# Designing a nanobody against a 2'-5' RNA ligase, one substitution at a time

The target is the 2'-5' RNA ligase from Actinomycetes.

Target sequence: MEPTQTALIVPIPEAEEAVGRFRASLDRAAGWGVPAHVTVLYPFLPPQQIDEQVLAVLHQTIAGIPRFDVTLTHVGWFGDTVVWLAPQPDRPFRELTTAVWRQFPEAPPYAGAHSDVVPHLTIGHDAAKPMLRHAAKTVAAHLPIRTAVDRVRLIAGTPDISPWGKLCEIPLGATPQAPAGTGFEAATA

Starting nanobody, numbered sequentially along the chain: QVQLVESGGGLVQAGGSLRLACIASGRPVSDYLMAWFRQAPGKEREFVAAITPKTGTTYYGESVKGRFTISRDNAKNTVYLQMNRLKPEDTAVYFCAAQGPFFYFIRSEKLMNFWGQGTQVTVSS

Backbone model:
Amino acid sequence: MEPTQTALIVPIPEAEEAVGRFRASLDRAAGWGVPAHVTVLYPFLPPQQIDEQVLAVLHQTIAGIPRFDVTLTHVGWFGDTVVWLAPQPDRPFRELTTAVWRQFPEAPPYAGAHSDVVPHLTIGHDAAKPMLRHAAKTVAAHLPIRTAVDRVRLIAGTPDISPWGKLCEIPLGATPQAPAGTGFEAATA
Amino acid sequence: QVQLVESGGGLVQAGGSLRLACIASGRPVSDYLMAWFRQAPGKEREFVAAITPKTGTTYYGESVKGRFTISRDNAKNTVYLQMNRLKPEDTAVYFCAAQGPFFYFIRSEKLMNFWGQGTQVTVSS
Repeated sequence: MEPTQTALIVPIPEAEEAVGRFRASLDRAAGWGVPAHVTVLYPFLPPQQIDEQVLAVLHQTIAGIPRFDVTLTHVGWFGDTVVWLAPQPDRPFRELTTAVWRQFPEAPPYAGAHSDVVPHLTIGHDAAKPMLRHAAKTVAAHLPIRTAVDRVRLIAGTPDISPWGKLCEIPLGATPQAPAGTGFEAATA
Repeated sequence: QVQLVESGGGLVQAGGSLRLACIASGRPVSDYLMAWFRQAPGKEREFVAAITPKTGTTYYGESVKGRFTISRDNAKNTVYLQMNRLKPEDTAVYFCAAQGPFFYFIRSEKLMNFWGQGTQVTVSS
């Protein structure tokens, strides 16, 4: 089946031990092969519109945001229907979403359905409330979960149940802790 | 790809009832969040009801809550909208819609991936 949609995500493999079995039954994206992740922007451009120039703009845009550490610190909810893990700090994810959206205004986050986009890692969103509460309690025992974010993954698929695949990975910019102007420093101290 | 066809619309007197059906083909309805939206002439599409894929949890727009019931029959691959105590304000084209797995906000028409052609409901006073 030819892909019709794309998304930009940040995979968080360190979360898989805590959330994976719950996502498998409670988050339909897991059945499509989408790993535990924070969404940067969905839906992004149709795959047919992603040419060499779009990829170049994406790479330049994402390289403008330094790679960063994040900790998943607590459980959050959208209403009583979506349970997720909160990244802290969440500002770099918001900056990624905003930076991409500014370059591609035709692809607003969630097709423009929302005015506030809260970065999150979904545990589940299609289950009875007691099942979601059980998942929340069990996953909370694994917190905090530390990870380093150094890339964004562009994925493609269909809104039907089918595997979503990686198109590419796009690195973030250099770490902000790198010593200025040197690969090694003469011992001046 | 799922395809959706609505039926059961028509003319009904105020206070009456209708049942709409949304017959799906290509994929099981249980793979999707299934929803009904409606659009009156000159108005934006309005959320009516939704049913979630696994648990069958239902959600309703405020203007129809208590009067309308969404249900699903997986054996017939069909979603129903039972409309009771109909009012002239319920006059609209009713659309069946399906949302794939990237959904976080079940009431938004902008996040529906598949749509039926619609069926007209007219409620006379």

Every structure and every verdict on binding below is a computed prediction from a modelled interface, not a laboratory measurement.

## The third loop

The first variant carried F105H + K110V, two changes in the binder's long third loop (CDR3). It was predicted to diminish binding, so the starting design stayed the best so far. Phe105 had packed against the target's His114, and Lys110 against its Ala111. The variant could not be placed reliably, so its new contacts are unknown. Histidine is more polar than phenylalanine, which may have weakened the packing, but the pair cannot be separated.

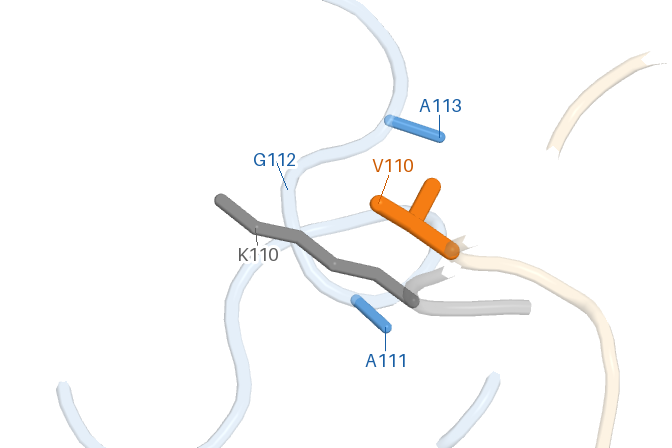
Close-up of K110V near the target's Ala111, Gly112 and Ala113, with the old side chain gray, the new one orange and the target's residues blue. Dashes in these pictures mark polar contacts in a single prediction; the text goes by what most predictions agree on, which may be fewer bonds.

Next came F102P, earlier in the same loop. This substitution was predicted to stabilize the complex by a wide margin, and it was carried forward. Phe102 had packed on the target's Val34, Tyr42 and Trp164. Pro102 gave up Tyr42 but kept the other two, added Ala29 and Trp32, and formed a backbone-to-backbone hydrogen bond with Ala29. Elsewhere, the binder's Arg27 gained a salt bridge with Asp160, while Tyr104 lost its contacts with Val82 and Thr122. The compact, nonpolar proline probably suits this nonpolar patch better than a bulky ring.

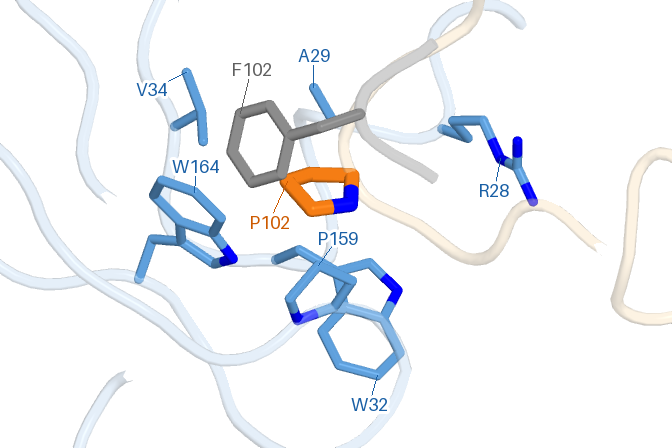
Close-up of F102P near the target's Arg28, Ala29, Trp32, Val34, Pro159 and Trp164.

S108N + F114L changed two positions in the later part of the loop. Together they were predicted to destabilize the complex severely, and the F102P design remained the best. Ser108 had only grazed the target's Ala113, whereas Phe114 had packed on Asp160. With no dependable pose for the variant, the model could not show which change did the harm.

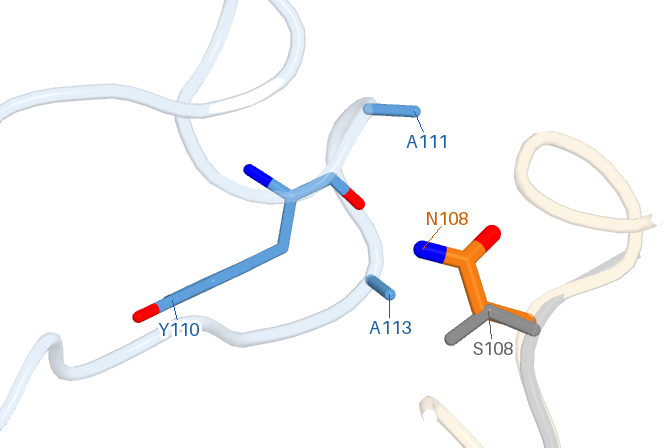
Close-up of S108N near the target's Tyr110, Ala111 and Ala113.

F114L was then tried alone. By itself it was predicted to diminish binding sharply, so it was not kept. The leucine is therefore enough to cause a large predicted loss, though this leaves S108N unjudged. Leucine is nonpolar too, so the missing feature is probably the aromatic ring that had rested against Asp160.

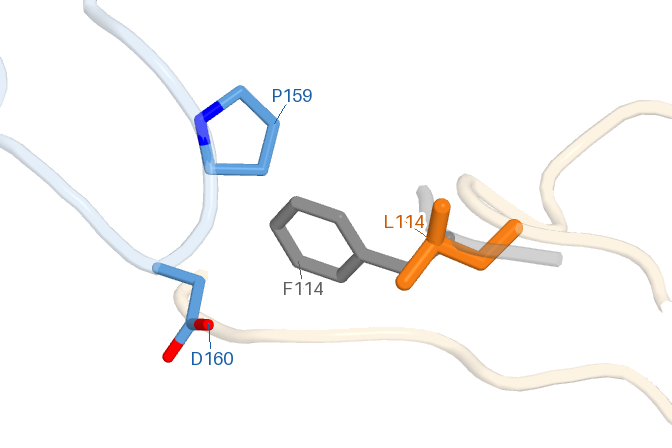
Close-up of F114L near the target's Pro159 and Asp160.

## The first loop, facing Asp160

Y32G moved the test to the first loop (CDR1). The variant was predicted to be far weaker, and Tyr32 stayed. That tyrosine had both packed on the target's Asp160 and hydrogen-bonded to it. Glycine has no side chain to do either, which likely explains the loss, although the variant's own pose was too uncertain to read.

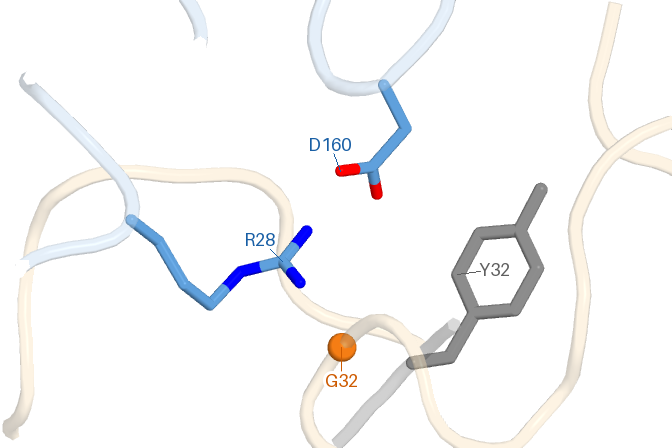
Close-up of Y32G near the target's Arg28 and Asp160.

R27G removed another side chain from the first loop. It, too, was predicted to destabilize the complex strongly, and the best design so far was left unchanged. Arg27 had made a salt bridge with the target's Asp160 and a hydrogen bond to that residue's backbone. Losing a positive charge beside a negative one is the plainest explanation.

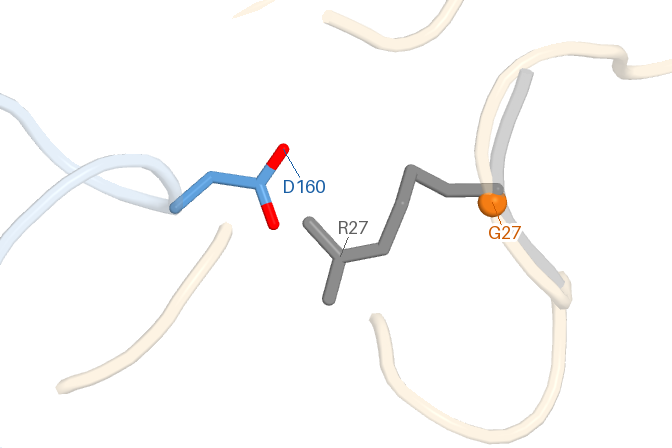
Close-up of R27G near the target's Asp160.

## The second loop, facing Asp126, and its neighbors

T55Y + L111F enlarged one side chain in the second loop (CDR2) and one in the third. The combination was predicted to diminish binding greatly, and neither change was kept. Thr55 had hydrogen-bonded to the target's Asp126 through both its backbone and its side chain, and had packed on Ala127. Leu111 had packed on Pro43, Tyr110 and Ala111. Added bulk may have been hard to fit at either site, but the pair does not say which.

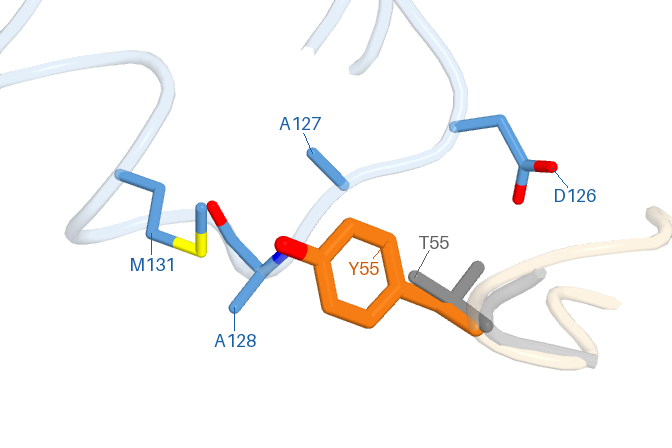
Close-up of T55Y near the target's Asp126, Ala127, Ala128 and Met131.

P53R + Y104H again joined the second and third loops. The predicted loss was large, and the earlier design stood. Pro53 had packed on the target's Asp126, and Tyr104 on Arg28, His125 and Asp126. An arginine near Asp126 might look favorable by charge, so the old contacts alone do not explain this result. Nor can the blame be divided between the two.

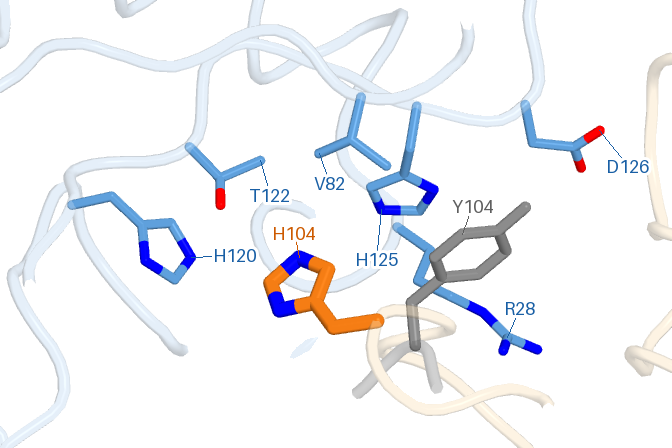
Close-up of Y104H near the target's Arg28, Val82, His120, Thr122, His125 and Asp126.

Y32M + S108G returned to the first loop, with a second change in the third. It was predicted to be much worse than the best design so far and was dropped. Tyr32 still offered its packing and hydrogen bond to the target's Asp160, while Ser108 made only slight contact with Ala113. Methionine has bulk but no hydroxyl to replace that hydrogen bond, a likely part of the problem, though S108G was changed at the same time.

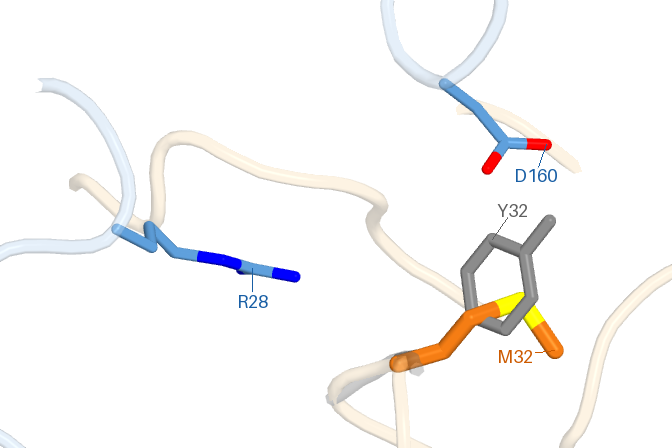
Close-up of Y32M near the target's Arg28 and Asp160.

F114Y revisited the end of the third loop. It was predicted to boost binding, and this variant became the new best. Tyr114 kept the packing on the target's Asp160 and added a hydrogen bond to it. Tyrosine retains the aromatic ring and brings a hydroxyl, a sensible match for an acidic neighbor.

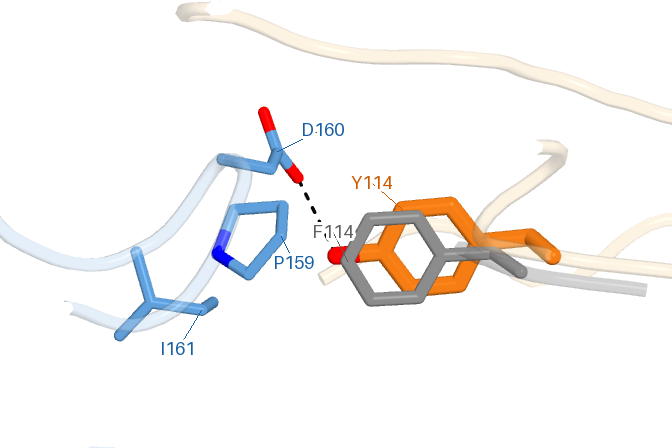
Close-up of F114Y near the target's Pro159, Asp160 and Ile161.

P101E altered the start of the third loop. The substitution was predicted to destabilize the complex heavily, so Pro101 remained. It had packed on the target's Arg28, Trp32 and Asp160, and shared a backbone-to-backbone hydrogen bond with Asp160. A glutamate here puts a negative charge near Asp160, and repulsion between them is a plausible cause.

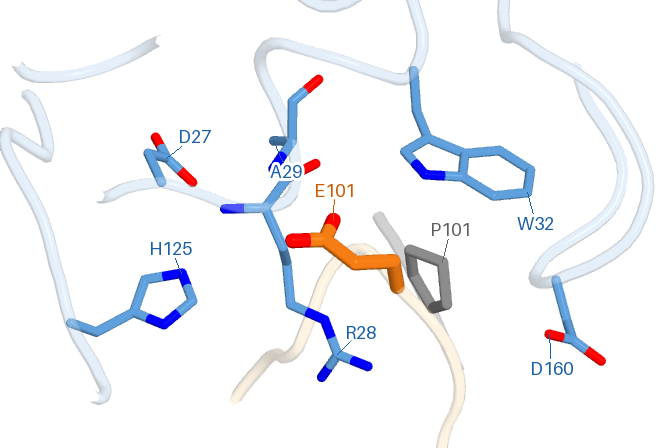
Close-up of P101E near the target's Asp27, Arg28, Ala29, Trp32, His125 and Asp160.

T55R tested position 55 without a partner. It was predicted to diminish binding by a large amount, and Thr55 was retained, along with its two hydrogen bonds to the target's Asp126 and its packing on Ala127. Arginine's positive charge should have suited Asp126, so its much greater size is the likelier trouble.

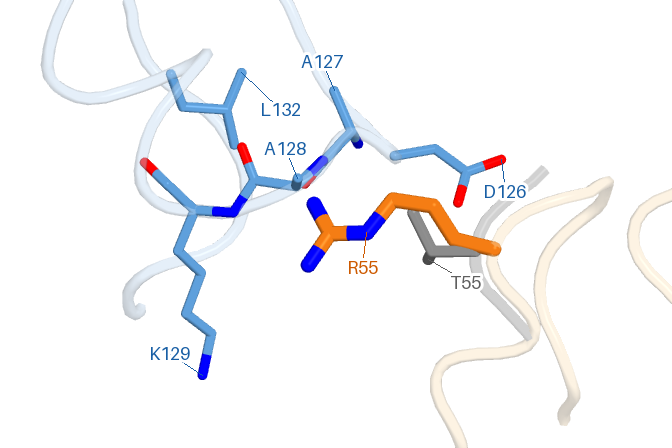
Close-up of T55R near the target's Asp126, Ala127, Ala128, Lys129 and Leu132.

T52Y + G100K paired another second-loop position with one in the third. The variant was predicted to bind far more weakly, leaving the F114Y design in place. Thr52 had hydrogen-bonded to the target's Asp126, and Gly100 had lightly touched Arg28 and Asp160. Both replacements are much larger than the originals, which may have disturbed the fit, but their effects cannot be told apart.

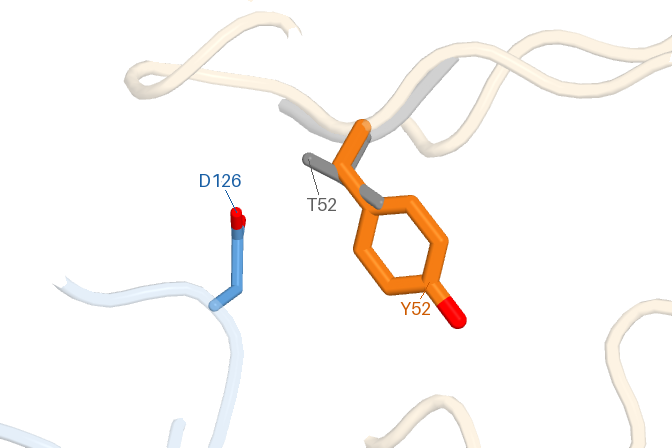
Close-up of T52Y near the target's Asp126.

K54N + P101G also spanned the second and third loops. Together they were predicted to stabilize the complex, and both were carried forward. Asn54 kept its backbone hydrogen bond to the target's Asp126 and its packing there, while its side chain gained a hydrogen bond to Asp126's backbone. Gly101 gave up proline's packing on Arg28, Trp32 and Asp160, but its backbone now hydrogen-bonded to Arg28 and to the backbone of Pro159. The new polar contacts may outweigh the lost packing, though the gain belongs to the pair.

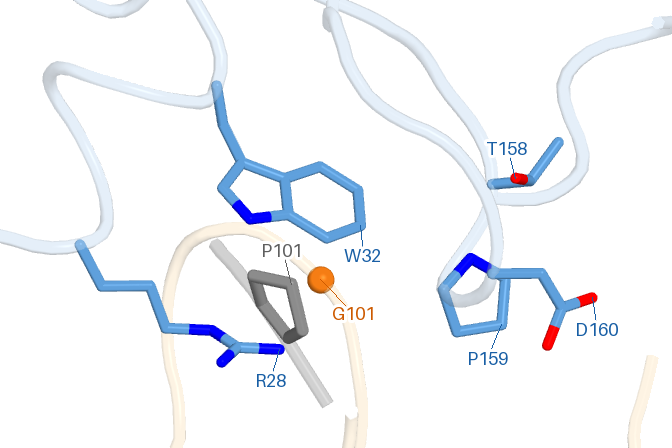
Close-up of P101G near the target's Arg28, Trp32, Thr158, Pro159 and Asp160.

## Back to the third loop's core

P102Q + Y104F changed two contact residues close together. The result was a large predicted loss of binding, and the best design so far held. Pro102 had packed on the target's Ala29, Trp32, Val34 and Trp164. Tyr104 had packed on Arg28 and His125 and hydrogen-bonded to Asp126. Glutamine brings polarity to a nonpolar patch, and phenylalanine lacks the hydroxyl for that hydrogen bond; either could matter.

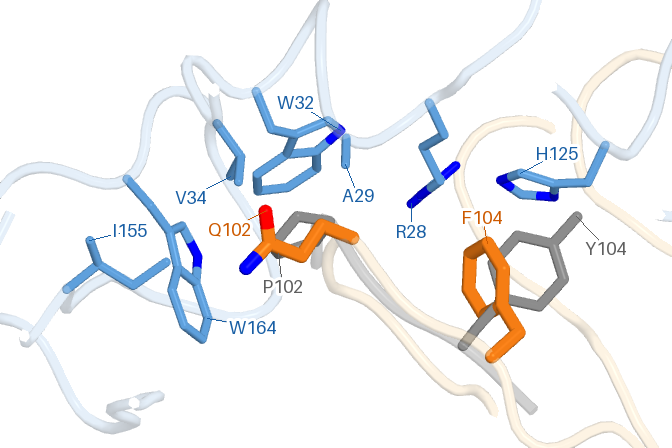
Close-up of P102Q + Y104F near the target's Arg28, Ala29, Trp32, Val34, His125, Ile155 and Trp164.

G101E + P102I changed two adjacent residues. This variant was predicted to be far worse, and it was set aside. The whole binder shifted in the model. Glu101 held no lasting contact with the target, and Ile102 only brushed Arg28, where Pro102 had covered four residues. Phe103 also lost its packing on Ala29, while Tyr104 gained packing on Phe78. Glutamate's negative charge near Asp160 may again have been unwelcome, but the share owed to isoleucine is unknown.

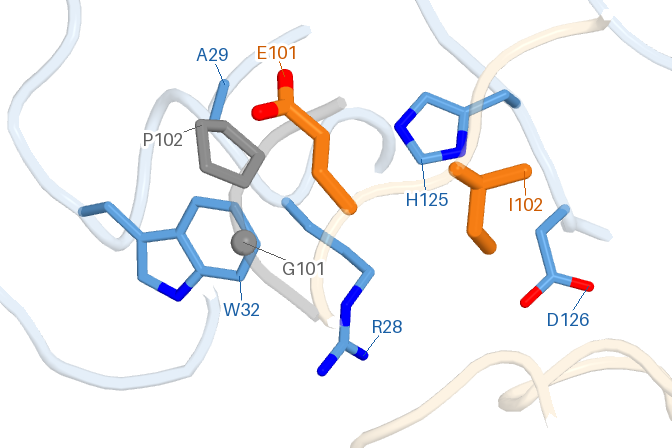
Close-up of G101E + P102I near the target's Arg28, Ala29, Trp32, His125 and Asp126.

F103L changed the next residue along. It was predicted to diminish binding, so Phe103 stayed. The phenylalanine had packed on the target's Ala29, Val34, Tyr42 and Ile155, but Leu103 kept only Tyr42. Its smaller, nonaromatic side chain probably fills the site less well.

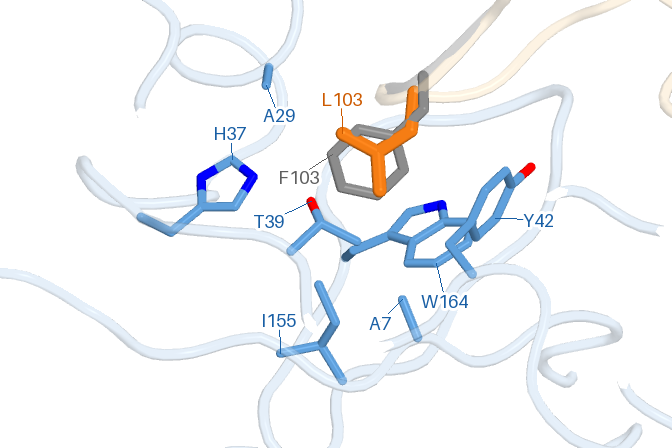
Close-up of F103L near the target's Ala7, Ala29, His37, Thr39, Tyr42, Ile155 and Trp164.

## The best design overall

The best design overall combined K54N + P101G + F102P + F114Y, and was predicted to bind far better than the starting nanobody.

Best design: QVQLVESGGGLVQAGGSLRLACIASGRPVSDYLMAWFRQAPGKEREFVAAITPNTGTTYYGESVKGRFTISRDNAKNTVYLQMNRLKPEDTAVYFCAAQGGPFYFIRSEKLMNYWGQGTQVTVSS

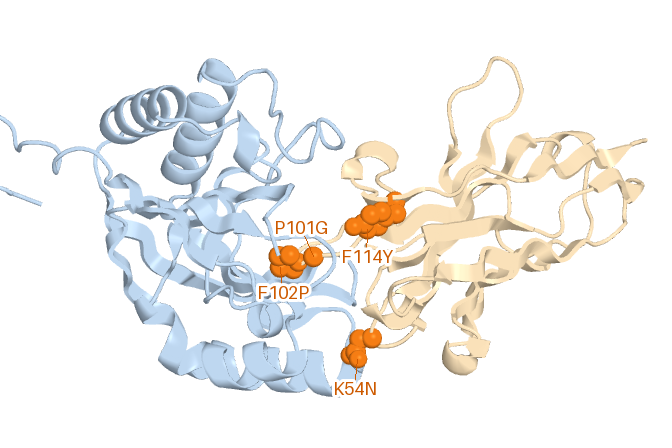
The whole complex, with the target pale blue, the binder pale orange, and the side chains that differ from the start shown as orange spheres.

## What this target wants from a binder

Around the target's Asp160, the predictions favor keeping the binder's Arg27 for its positive charge, Tyr32 for its ring and hydroxyl, and an aromatic residue at 114, with tyrosine ahead of phenylalanine and leucine a poor choice.

Around Asp126, they favor a small hydroxyl residue at 55, where arginine alone cost a great deal. Thr52 and Asn54 also contact this aspartate, but their evidence comes from paired changes.

In the third loop, proline at 102 is strongly favored over phenylalanine, and Phe103 over leucine, against the target's nonpolar patch. Position 101 should avoid glutamate; glycine did well there, though only alongside K54N. Tyr104, Phe105 and Leu111 are sensible to keep, but no variant tested any of them alone.

In short, the predictions favor matching the two aspartates with positive charge or hydroxyls at the right positions, keeping the nonpolar patch well packed, and avoiding added negative charge near Asp160 or extra bulk at position 55.